# Redesigning an antibody Fv against a putative addiction module antidote protein

The target is a putative addiction module antidote protein from *Desulfovibrio* sp. An276.

Target sequence, possibly one domain of the protein: MCKVMKQLAVLDMADLLENEEIMAGYLSEIVATGDSDLVLSAICDIVRAKGMAAIASEAGLSREALDAALSPGAPPDLALVLQLLRAFGLKLLVAPA

Starting design, an Fv with VH and VL each numbered sequentially from its first residue: VH: EVQLQQSGAELVRPGALVKLSCKASGFTFQLPFMHWVKQRPEQGLELIGWIFVGVGYTIYDPKFQDKASITADTSSNTAYLQLSSLTSEDTAVYYCARSLFFHSFYWGQGTTLTVSS VL: DIKMTQSPSSMSASLGESVTITCKASRDVDNLLSWYQQKPWKSPKTLIYYAKKLVDGVPSRFSGSGSGQDYSLTISSLESDDTATYYCLQNLVLPQTFGSGTKLELK

Modelled complex:
Amino acid sequence: MCKVMKQLAVLDMADLLENEEIMAGYLSEIVATGDSDLVLSAICDIVRAKGMAAIASEAGLSREALDAALSPGAPPDLALVLQLLRAFGLKLLVAPA
Amino acid sequence: EVQLQQSGAELVRPGALVKLSCKASGFTFQLPFMHWVKQRPEQGLELIGWIFVGVGYTIYDPKFQDKASITADTSSNTAYLQLSSLTSEDTAVYYCARSLFFHSFYWGQGTTLTVSS
Amino acid sequence: DIKMTQSPSSMSASLGESVTITCKASRDVDNLLSWYQQKPWKSPKTLIYYAKKLVDGVPSRFSGSGSGQDYSLTISSLESDDTATYYCLQNLVLPQTFGSGTKLELK
Repeated sequence: MCKVMKQLAVLDMADLLENEEIMAGYLSEIVATGDSDLVLSAICDIVRAKGMAAIASEAGLSREALDAALSPGAPPDLALVLQLLRAFGLKLLVAPA
Repeated sequence: EVQLQQSGAELVRPGALVKLSCKASGFTFQLPFMHWVKQRPEQGLELIGWIFVGVGYTIYDPKFQDKASITADTSSNTAYLQLSSLTSEDTAVYYCARSLFFHSFYWGQGTTLTVSS
Repeated sequence: DIKMTQSPSSMSASLGESVTITCKASRDVDNLLSWYQQKPWKSPKTLIYYAKKLVDGVPSRFSGSGSGQDYSLTISSLESDDTATYYCLQNLVLPQTFGSGTKLELK
């Protein structure tokens, strides 16, 4: 199961990610921190909000493979991130700092 | 850059109601948890509660549940703290803070509230 | 409620020294602990989150350590600008609770 970094015991971020605009902004703010543990956790939150099975299917992965790739300590995988963004209905844009 | 500009000092009577504001600028206002913190010299810091602005979800510390109301207005990028039935115990500095999931808080400058007869 | 016992309540130290401030939680807080600095007449500033992670822009002479119930903030190579009150905060459960603070003054 992909690990979610806790924020408060009563809070599940997946319950707050109600639409793609919120998901995009959430992930963008997390990426800006430079903290890869938080980025993986944010991706996990979005996977749970949209449904693990649906996202795995859309990405062409088994549920087990997706869960393992999002595990704590898993090495960064840019191809996976781009694949998941597409499955989320999101795209990556870059802007000057 | 994220900046939080809080409303000016307030001097109010006991029993009154006050609404403090915290205007955000920078990134997307809808995403952060906007926190409110009370500080009195002998009490230190107390977290009042917070709002996830994008959906309006709020959580309060139980001690403040009947005292405080936290809201936000996305059109003006402003969070609000309303305090009711004011007493001398409410005299404090009130801070707003923006957090990204309780990490990397950005703090406003604080608003001094004085409740005096 | 989780009680956060912070010590010492105050201390003085010399420029260039290293100091350690501790927080003990009344139960395991699973590294959901943050450290804050509040300089005189200023709002608080976050230094450390998740017990050990340094906020971007905070000098590396600040570091966090600990786990379970026992957490520490270490400030090495003290500078006069480090005169402040330092607070811990647990973020595991409501009410989220601050430590009582440690006032640090440079001699």

Nothing here was tested at the bench: the structures are computed, and every effect on binding is a model's prediction.

## 1. VH Tyr57Lys

So here's the deal with the VH Tyr57Lys variant: it is predicted to bind the target about as well as the starting design, which stays the working design. Tyr57 sits in CDR-H2 and packs against the target's Leu16. Lys57 only grazes that leucine, and VH Phe101 in CDR-H3 also loses its packing against the target's Ile30. The tyrosine's contact with Leu16 probably contributes little, since an aromatic ring can be traded for a flexible, charged chain at no predicted cost.

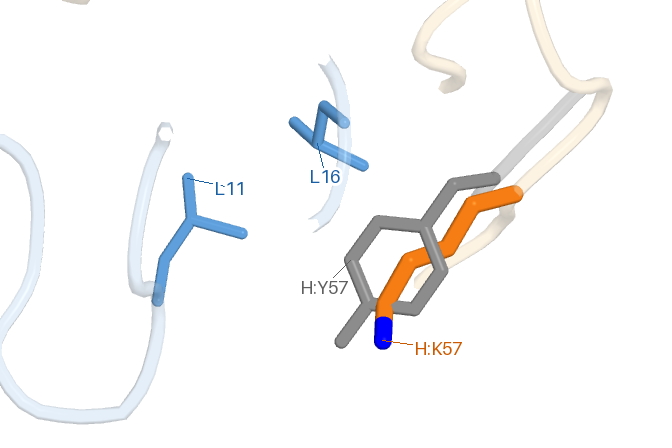
VH Tyr57Lys beside the target's Leu11 and Leu16, with the old side chain in gray, the new one in orange and the target's residues in blue. Dashes in these pictures mark polar contacts in a single prediction; a bond that most other predictions lack is treated as absent in the text.

## 2. VH Ile59Trp/VL Lys53Asn

It seems that VH Ile59Trp/VL Lys53Asn, when placed in the working design, is unfavorable to binding in the model's estimate, so the working design is unchanged. VH Ile59, in CDR-H2, merely brushes the target's Val10, and Trp59 finds no lasting contact at all. VL Lys53, in CDR-L2, forms salt bridges with the target's Asp35 and Asp37, whereas Asn53 just skims Asp35. Elsewhere, VH Trp50 comes away from the target's Leu8 and VH Leu100 from its Ile30. Losing a positive charge opposite two acids is a likely contributor, though the paired mutations cannot be separated.

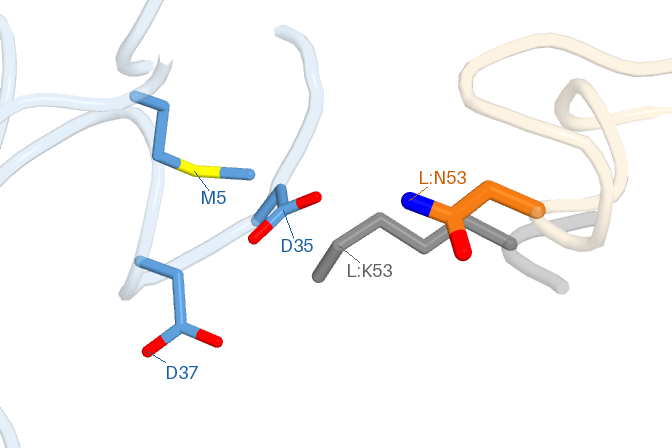
VL Lys53Asn beside the target's Met5, Asp35 and Asp37.

## 3. VH Phe101Leu/VL Leu32Phe/VL Tyr50Asp

Seemingly, this triple variant's predicted affinity for the target is lower than that of the working design, which is kept. In CDR-H3, Leu101 holds on to Phe101's contacts with the target's Gln7, Tyr26 and Ile30 and adds Met13. In CDR-L1, Phe32 rests against Lys6 and Gln7 of the target, just as Leu32 does. The visible loss is in CDR-L2: Tyr50 packs against the target's Met5 and Lys6 and its side chain hydrogen-bonds to the backbone of Lys6, while Asp50 settles on nothing. An added negative charge may also sit poorly near the target's Asp35 and Asp37, but no single mutation can be blamed.

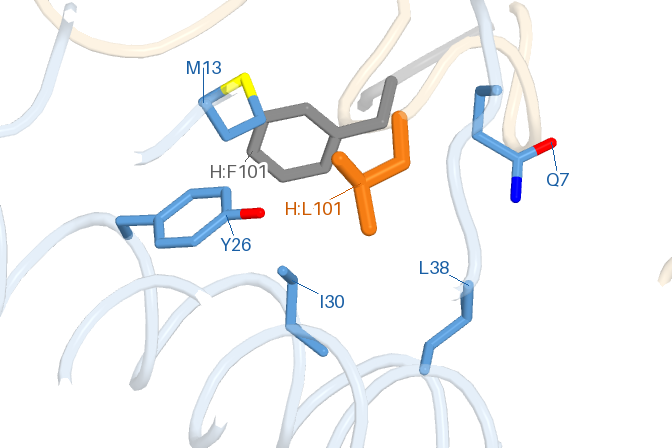
VH Phe101Leu beside the target's Gln7, Met13, Tyr26, Ile30 and Leu38.

## 4. VL Tyr50Phe

According to the structural model, VL Tyr50Phe leaves predicted binding to the target about where it was, and the working design stands. This mutation takes only the hydroxyl from the CDR-L2 tyrosine. The hydrogen bond to the backbone of the target's Lys6 goes, along with the packing against that lysine. Phe50 keeps Met5 and gains the target's Leu38, and VH Gln30 now packs against the target's Ile22. The extra hydrophobic contact with Leu38 may make up for the lost hydrogen bond.

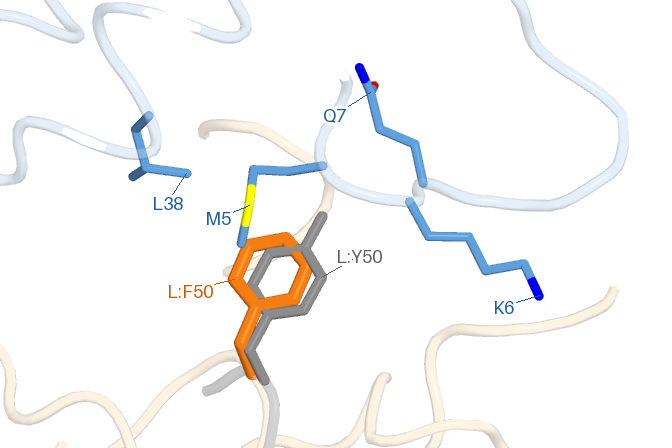
VL Tyr50Phe beside the target's Met5, Lys6, Gln7 and Leu38.

## 5. VH Leu31Val

Model output for VH Leu31Val: improved predicted binding to the target, so this variant becomes the working design. Residue 31 lies in CDR-H1. Leu31 packs against the target's Ile22 and Gly25; Val31 gives up Ile22, keeps Gly25 and picks up Tyr26. VH Trp50 loses its packing against the target's Leu8. The smaller valine may simply fit more comfortably beside Gly25, and because it is the only change, the predicted gain belongs to it.

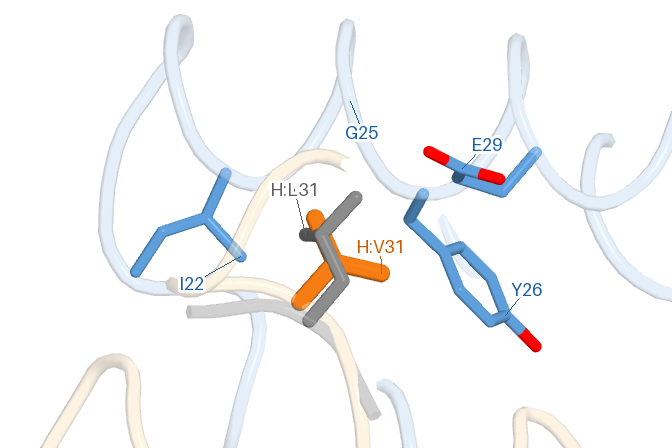
VH Leu31Val beside the target's Ile22, Gly25, Tyr26 and Glu29.

## 6. VH Phe101Gly/VH Phe102Met

So here's the deal with the VH Phe101Gly/VH Phe102Met variant: its predicted binding is about the same, and the Val31 design remains the working one. Both residues are in CDR-H3. Phe101 packs against the target's Gln7, Ile30 and Leu38, and Gly101 scarcely reaches Gln7. Phe102 covers Gln7, Leu8 and Leu11; Met102 keeps Leu8 alone. VH Arg98 also loses its salt bridge with the target's Glu29. In return, VH His103 packs against the target's Leu38, VH Trp50 against Leu8 and VL Asp30 against Lys6. These new contacts may offset the losses.

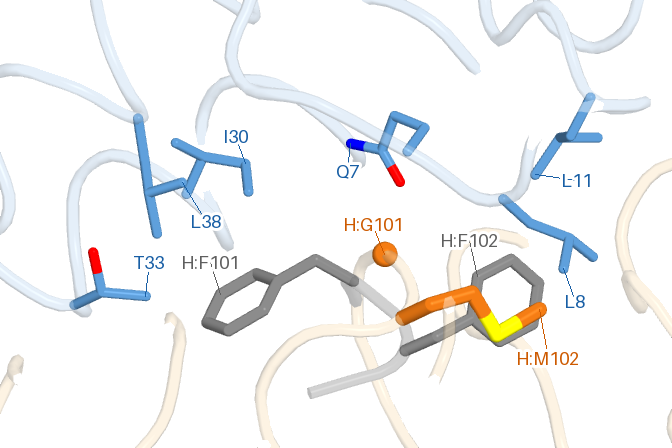
VH Phe101Gly and VH Phe102Met beside the target's Gln7, Leu8, Leu11, Ile30, Thr33 and Leu38.

## 7. VH Arg98Asn/VH Phe102Lys/VL Lys53Tyr

It seems that this trio, when placed in the working design, is strongly unfavorable to predicted binding, and it is not carried forward. In the working design, VH Arg98 in CDR-H3 forms a salt bridge with the target's Glu29, VH Phe102 packs against Gln7, Leu8 and Leu11, and VL Lys53 packs against Met5 while bridging to Asp35 and Asp37. For the variant, the model cannot place the binder with any certainty, so its contacts cannot be read. Two positive charges that face acidic target residues are gone, which may explain part of the drop.

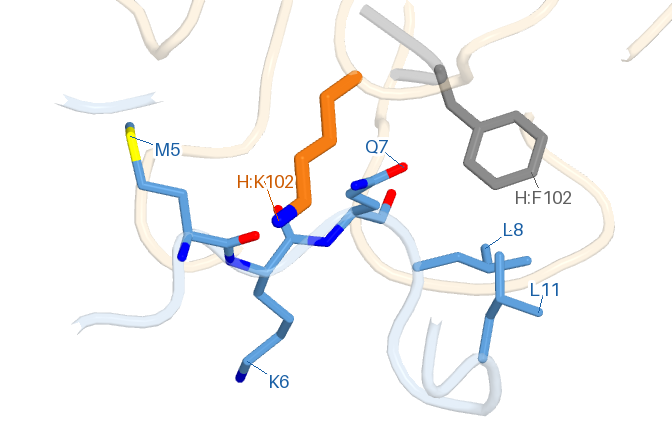
VH Phe102Lys, with the variant laid onto the earlier design's pose, beside the target's Met5, Lys6, Gln7, Leu8 and Leu11.

## 8. VH Phe52Leu/VL Leu92Met

Seemingly, this double variant's predicted affinity for the target is lower than that of the working design, which stays in place. VH Phe52, in CDR-H2, packs against the target's Met13, Leu16 and Ile22; Leu52 retains only Leu16. In CDR-L3, Met92 does just what Leu92 does, packing against the target's Ala9 and sharing a backbone-to-backbone hydrogen bond with it. VL Leu94 gains Val10, while VH Thr28 loses a backbone hydrogen bond to Glu29. The smaller leucine probably covers the hydrophobic patch less well than phenylalanine, though the pairing leaves some doubt.

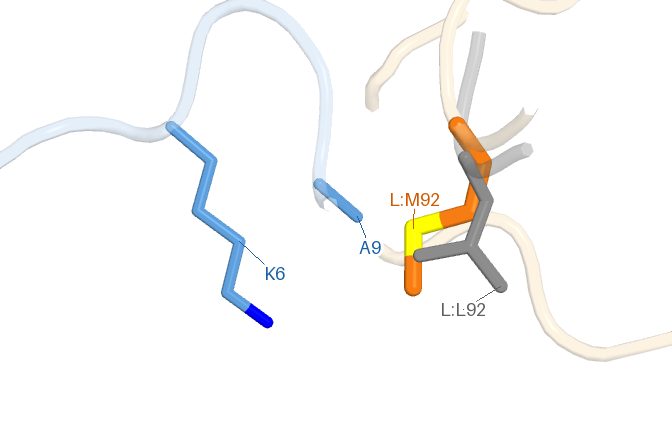
VL Leu92Met beside the target's Lys6 and Ala9.

## 9. VH Val31Ile/VH Phe102Asn/VL Asp30Thr

According to the structural model, this triple variant decreases predicted binding to the target, and the working design is retained. Ile31 reaches more of the target than Val31, adding Ile22 and Glu29 to Gly25 and Tyr26. Asn102 keeps Gln7 but drops the target's Leu8 and Leu11. In CDR-L1, VL Asp30 forms a salt bridge with the target's Lys6, and Thr30 has no dependable contact. VH His103 gains Leu38, and VL Tyr50 leaves Lys6. Losing the charge pair with Lys6 is a plausible contributor, but the three changes are not separable.

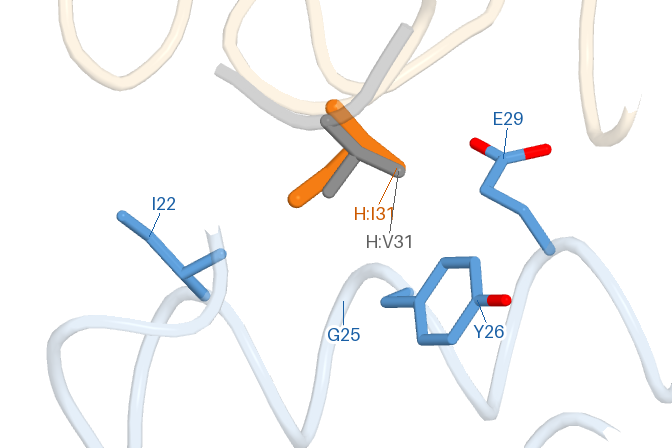
VH Val31Ile beside the target's Ile22, Gly25, Tyr26 and Glu29.

## 10. VH Trp50Tyr/VH Arg98Leu

Model output for VH Trp50Tyr/VH Arg98Leu: badly impaired predicted binding to the target, so the working design does not change. At position 50 in CDR-H2, the tryptophan and the tyrosine alike make only slight contact with the target's Leu8. At position 98 in CDR-H3, Arg98 forms a salt bridge with the target's Glu29, and Leu98 makes no stable contact. A neutral side chain cannot pair with that glutamate, which is the likelier source of the loss, though Trp50Tyr is not cleared.

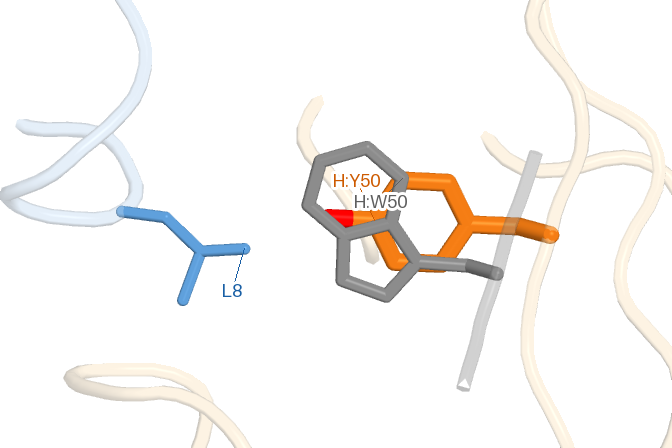
VH Trp50Tyr beside the target's Leu8.

## 11. VH Phe102Met

So here's the deal with the VH Phe102Met variant: on its own, the mutation is predicted to bind about the same, and the working design holds. Phe102 packs against the target's Gln7, Leu8 and Leu11, while Met102 here has no persistent contact with the target. The contacts would suggest a loss, and they do not explain why none is predicted.

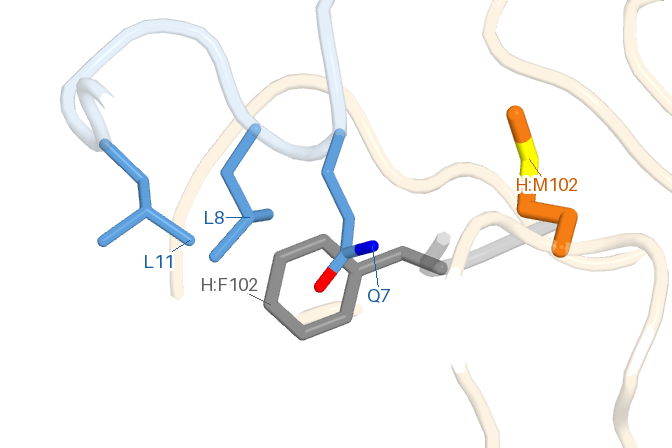
VH Phe102Met beside the target's Gln7, Leu8 and Leu11.

## 12. VL Leu92Asp

It seems that VL Leu92Asp, when placed in the working design, is inconsequential for predicted binding, and the working design carries on as it was. Leu92 packs against the target's Ala9 and shares a backbone-to-backbone hydrogen bond with it. Asp92 keeps the hydrogen bond, gives up the packing and forms a salt bridge with the target's Lys6. The backbone of VH Phe102 also gains a hydrogen bond to Gln7. The new charge pair may balance the lost hydrophobic contact.

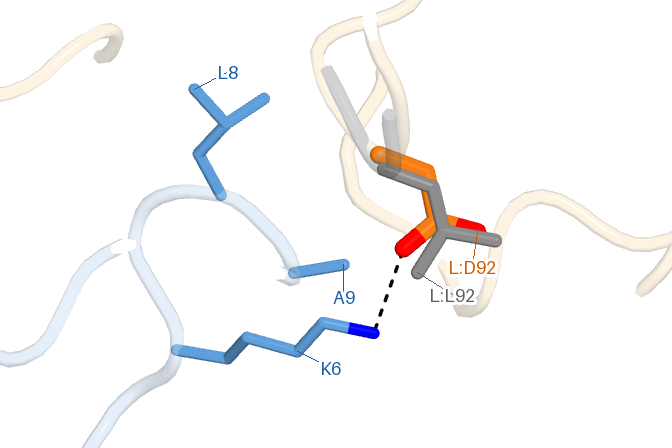
VL Leu92Asp beside the target's Lys6, Leu8 and Ala9.

## 13. VH Tyr57Lys/VH Phe101Gly

Seemingly, this double variant's predicted affinity for the target is higher than that of the working design, and it takes over that role. Lys57 packs against the target's Leu16, as Tyr57 does. Phe101 gives up its packing against Gln7, Ile30 and Leu38, and Gly101 makes only passing contact with Gln7 and Met13. Around them, VH Val31 gains Ile22, VH His103 gains Leu38 and VL Asp30 packs against Lys6, while VL Tyr50 loses Lys6. Glycine's small size may leave room for His103 at Leu38. The credit belongs to the pair, as neither mutation is tested alone in this background.

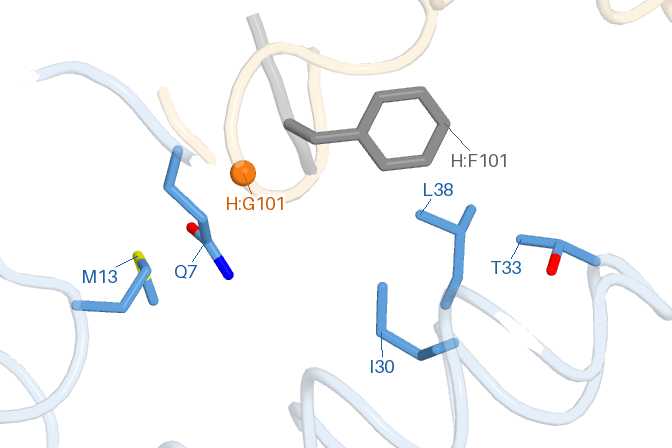
VH Phe101Gly beside the target's Gln7, Met13, Ile30, Thr33 and Leu38.

## 14. VL Tyr50Asp/VL Leu92Met/VL Leu94Phe

According to the structural model, this light-chain triple decreases predicted binding to the target, and the Lys57/Gly101 design remains the working one. Tyr50 packs against the target's Met5, and Asp50 just brushes Leu38. Met92 packs against Lys6 but loses Leu92's backbone hydrogen bond and packing at Ala9. Leu94, in CDR-L3, packs against Leu8 and Val10, while Phe94 hardly meets Leu8. VH Phe52 gains Met13, but VH Thr28 loses Gly25 and VL Leu32 loses Gln7. The bulkier phenylalanine may fit badly at position 94, but the three mutations share the result.

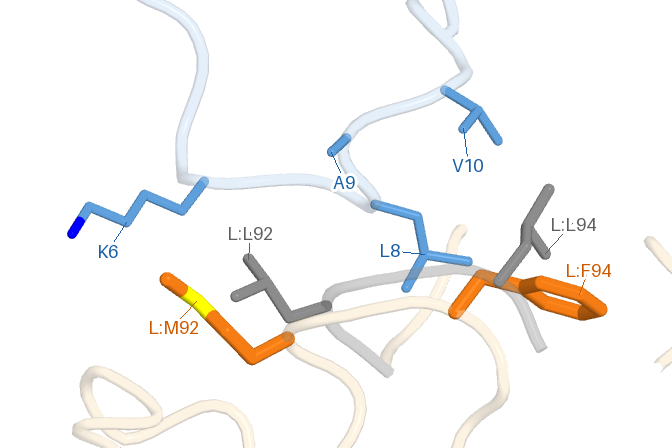
VL Leu92Met and VL Leu94Phe beside the target's Lys6, Leu8, Ala9 and Val10.

## 15. VH Gly54Leu/VL Lys53Tyr

Model output for VH Gly54Leu/VL Lys53Tyr: severely impaired predicted binding to the target, and the working design is kept. In CDR-H2, Gly54 lightly touches the target's Ile22, and Leu54 packs against it. In CDR-L2, Lys53 packs against Met5 and Asp35 and bridges to Asp35 and Asp37; Tyr53 has only faint contact with Asp37 and Pro72. The whole binder shifts on the target, and VH Val31 leaves Ile22 while VH Phe33 leaves Leu11. Losing the lysine's charge is a likely factor, but Gly54Leu could share the blame.

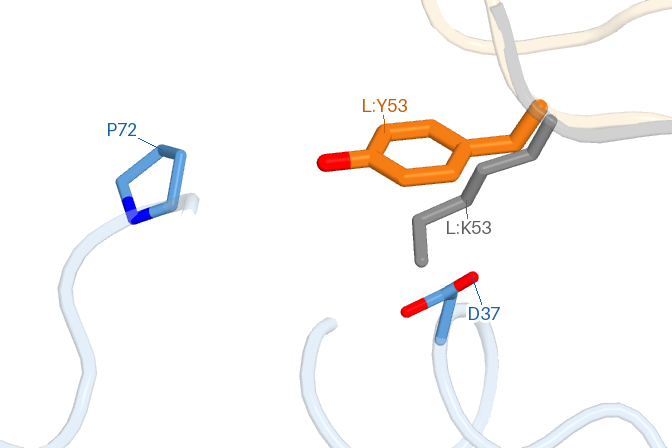
VL Lys53Tyr, with the old binder laid onto the new pose, beside the target's Asp37 and Pro72.

## 16. VH Phe52Lys

So here's the deal with the VH Phe52Lys variant: it is predicted to bind the target far worse, and the working design survives. Phe52 packs against the target's Leu16 and Ile22, and Lys52 holds only Leu16. VH Thr28 loses its packing against Gly25 and its backbone hydrogen bond to Glu29, and VH Lys57 comes off Leu16. A charged side chain is probably a poor match for this hydrophobic patch, and here a single mutation carries the whole effect.

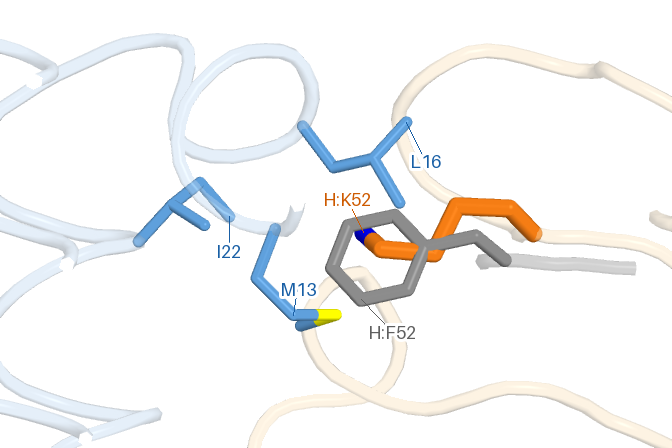
VH Phe52Lys beside the target's Met13, Leu16 and Ile22.

## 17. VH Thr28Asn/VL Tyr50Asn/VL Leu92Tyr

It seems that this triple, when placed in the working design, is favorable to predicted binding, and it becomes the new working design. In CDR-H1, Asn28 keeps Thr28's backbone hydrogen bond to the target's Glu29 and its packing there, but loses Gly25. Asn50 drops Tyr50's contact with Met5. Tyr92 gives up the backbone hydrogen bond and packing at Ala9 and barely meets Val10. VL Lys53 lets go of Asp35, while VH Phe52 gains Met13. Most of these changes are losses, so the contacts do not explain the gain, and it cannot be assigned to one mutation.

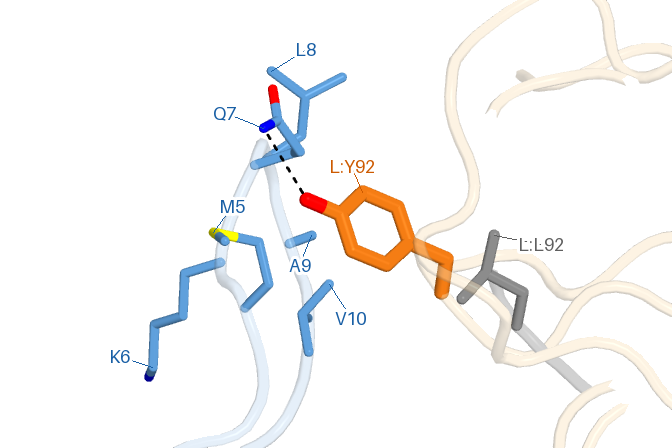
VL Leu92Tyr beside the target's Met5, Lys6, Gln7, Leu8, Ala9 and Val10.

## The final design

The last variant is the best overall, and is predicted to bind far better than the starting design. It carries VH Thr28Asn, Leu31Val, Tyr57Lys and Phe101Gly with VL Tyr50Asn and Leu92Tyr.

Final design, VH and VL: VH: EVQLQQSGAELVRPGALVKLSCKASGFNFQVPFMHWVKQRPEQGLELIGWIFVGVGKTIYDPKFQDKASITADTSSNTAYLQLSSLTSEDTAVYYCARSLGFHSFYWGQGTTLTVSS VL: DIKMTQSPSSMSASLGESVTITCKASRDVDNLLSWYQQKPWKSPKTLIYNAKKLVDGVPSRFSGSGSGQDYSLTISSLESDDTATYYCLQNYVLPQTFGSGTKLELK

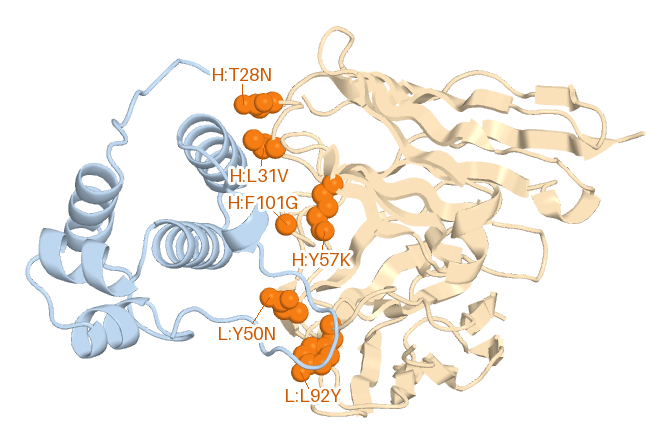
The whole final complex, with the target in pale blue, the binder in pale orange and the side chains that differ from the start as orange spheres.

## What this target wants from a binder

The predictions favor a hydrophobic heavy-chain core. VH Phe52 is its clearest position: it should stay large and aromatic against the target's Met13, Leu16 and Ile22. Lysine there is heavily penalized on its own, and leucine does poorly in a pair. VH Phe33, against Leu11, Met13 and Leu16, is never varied but keeps its place throughout the final interface. At VH 31, beside Gly25, valine beats leucine outright; isoleucine appears only in a losing combination.

Charge matters at the edges. VL Lys53 faces the target's Asp35 and Asp37, and every variant that replaces it is predicted to be worse, though always with other mutations present. VH Arg98 is similar: both variants that neutralize it fall far, again in company. Keeping both positive charges is the safer choice, even though the final model shows Lys53 bridging only to Asp37 and no salt bridge from Arg98.

Other positions are more forgiving. VH 57 accepts lysine, VH 102 accepts methionine and VL 92 accepts aspartate, each without predicted cost when changed alone. VL 50 tolerates phenylalanine, and asparagine there belongs to a winning set, but aspartate appears only in losing ones and is best avoided. Glycine at VH 101 and asparagine at VH 28 also come with predicted gains, in combinations that leave their own shares unknown.

Finally, more contact is not always better: some variants gain predicted affinity while losing contacts, so a tally of touching residues is a poor substitute for testing each change alone.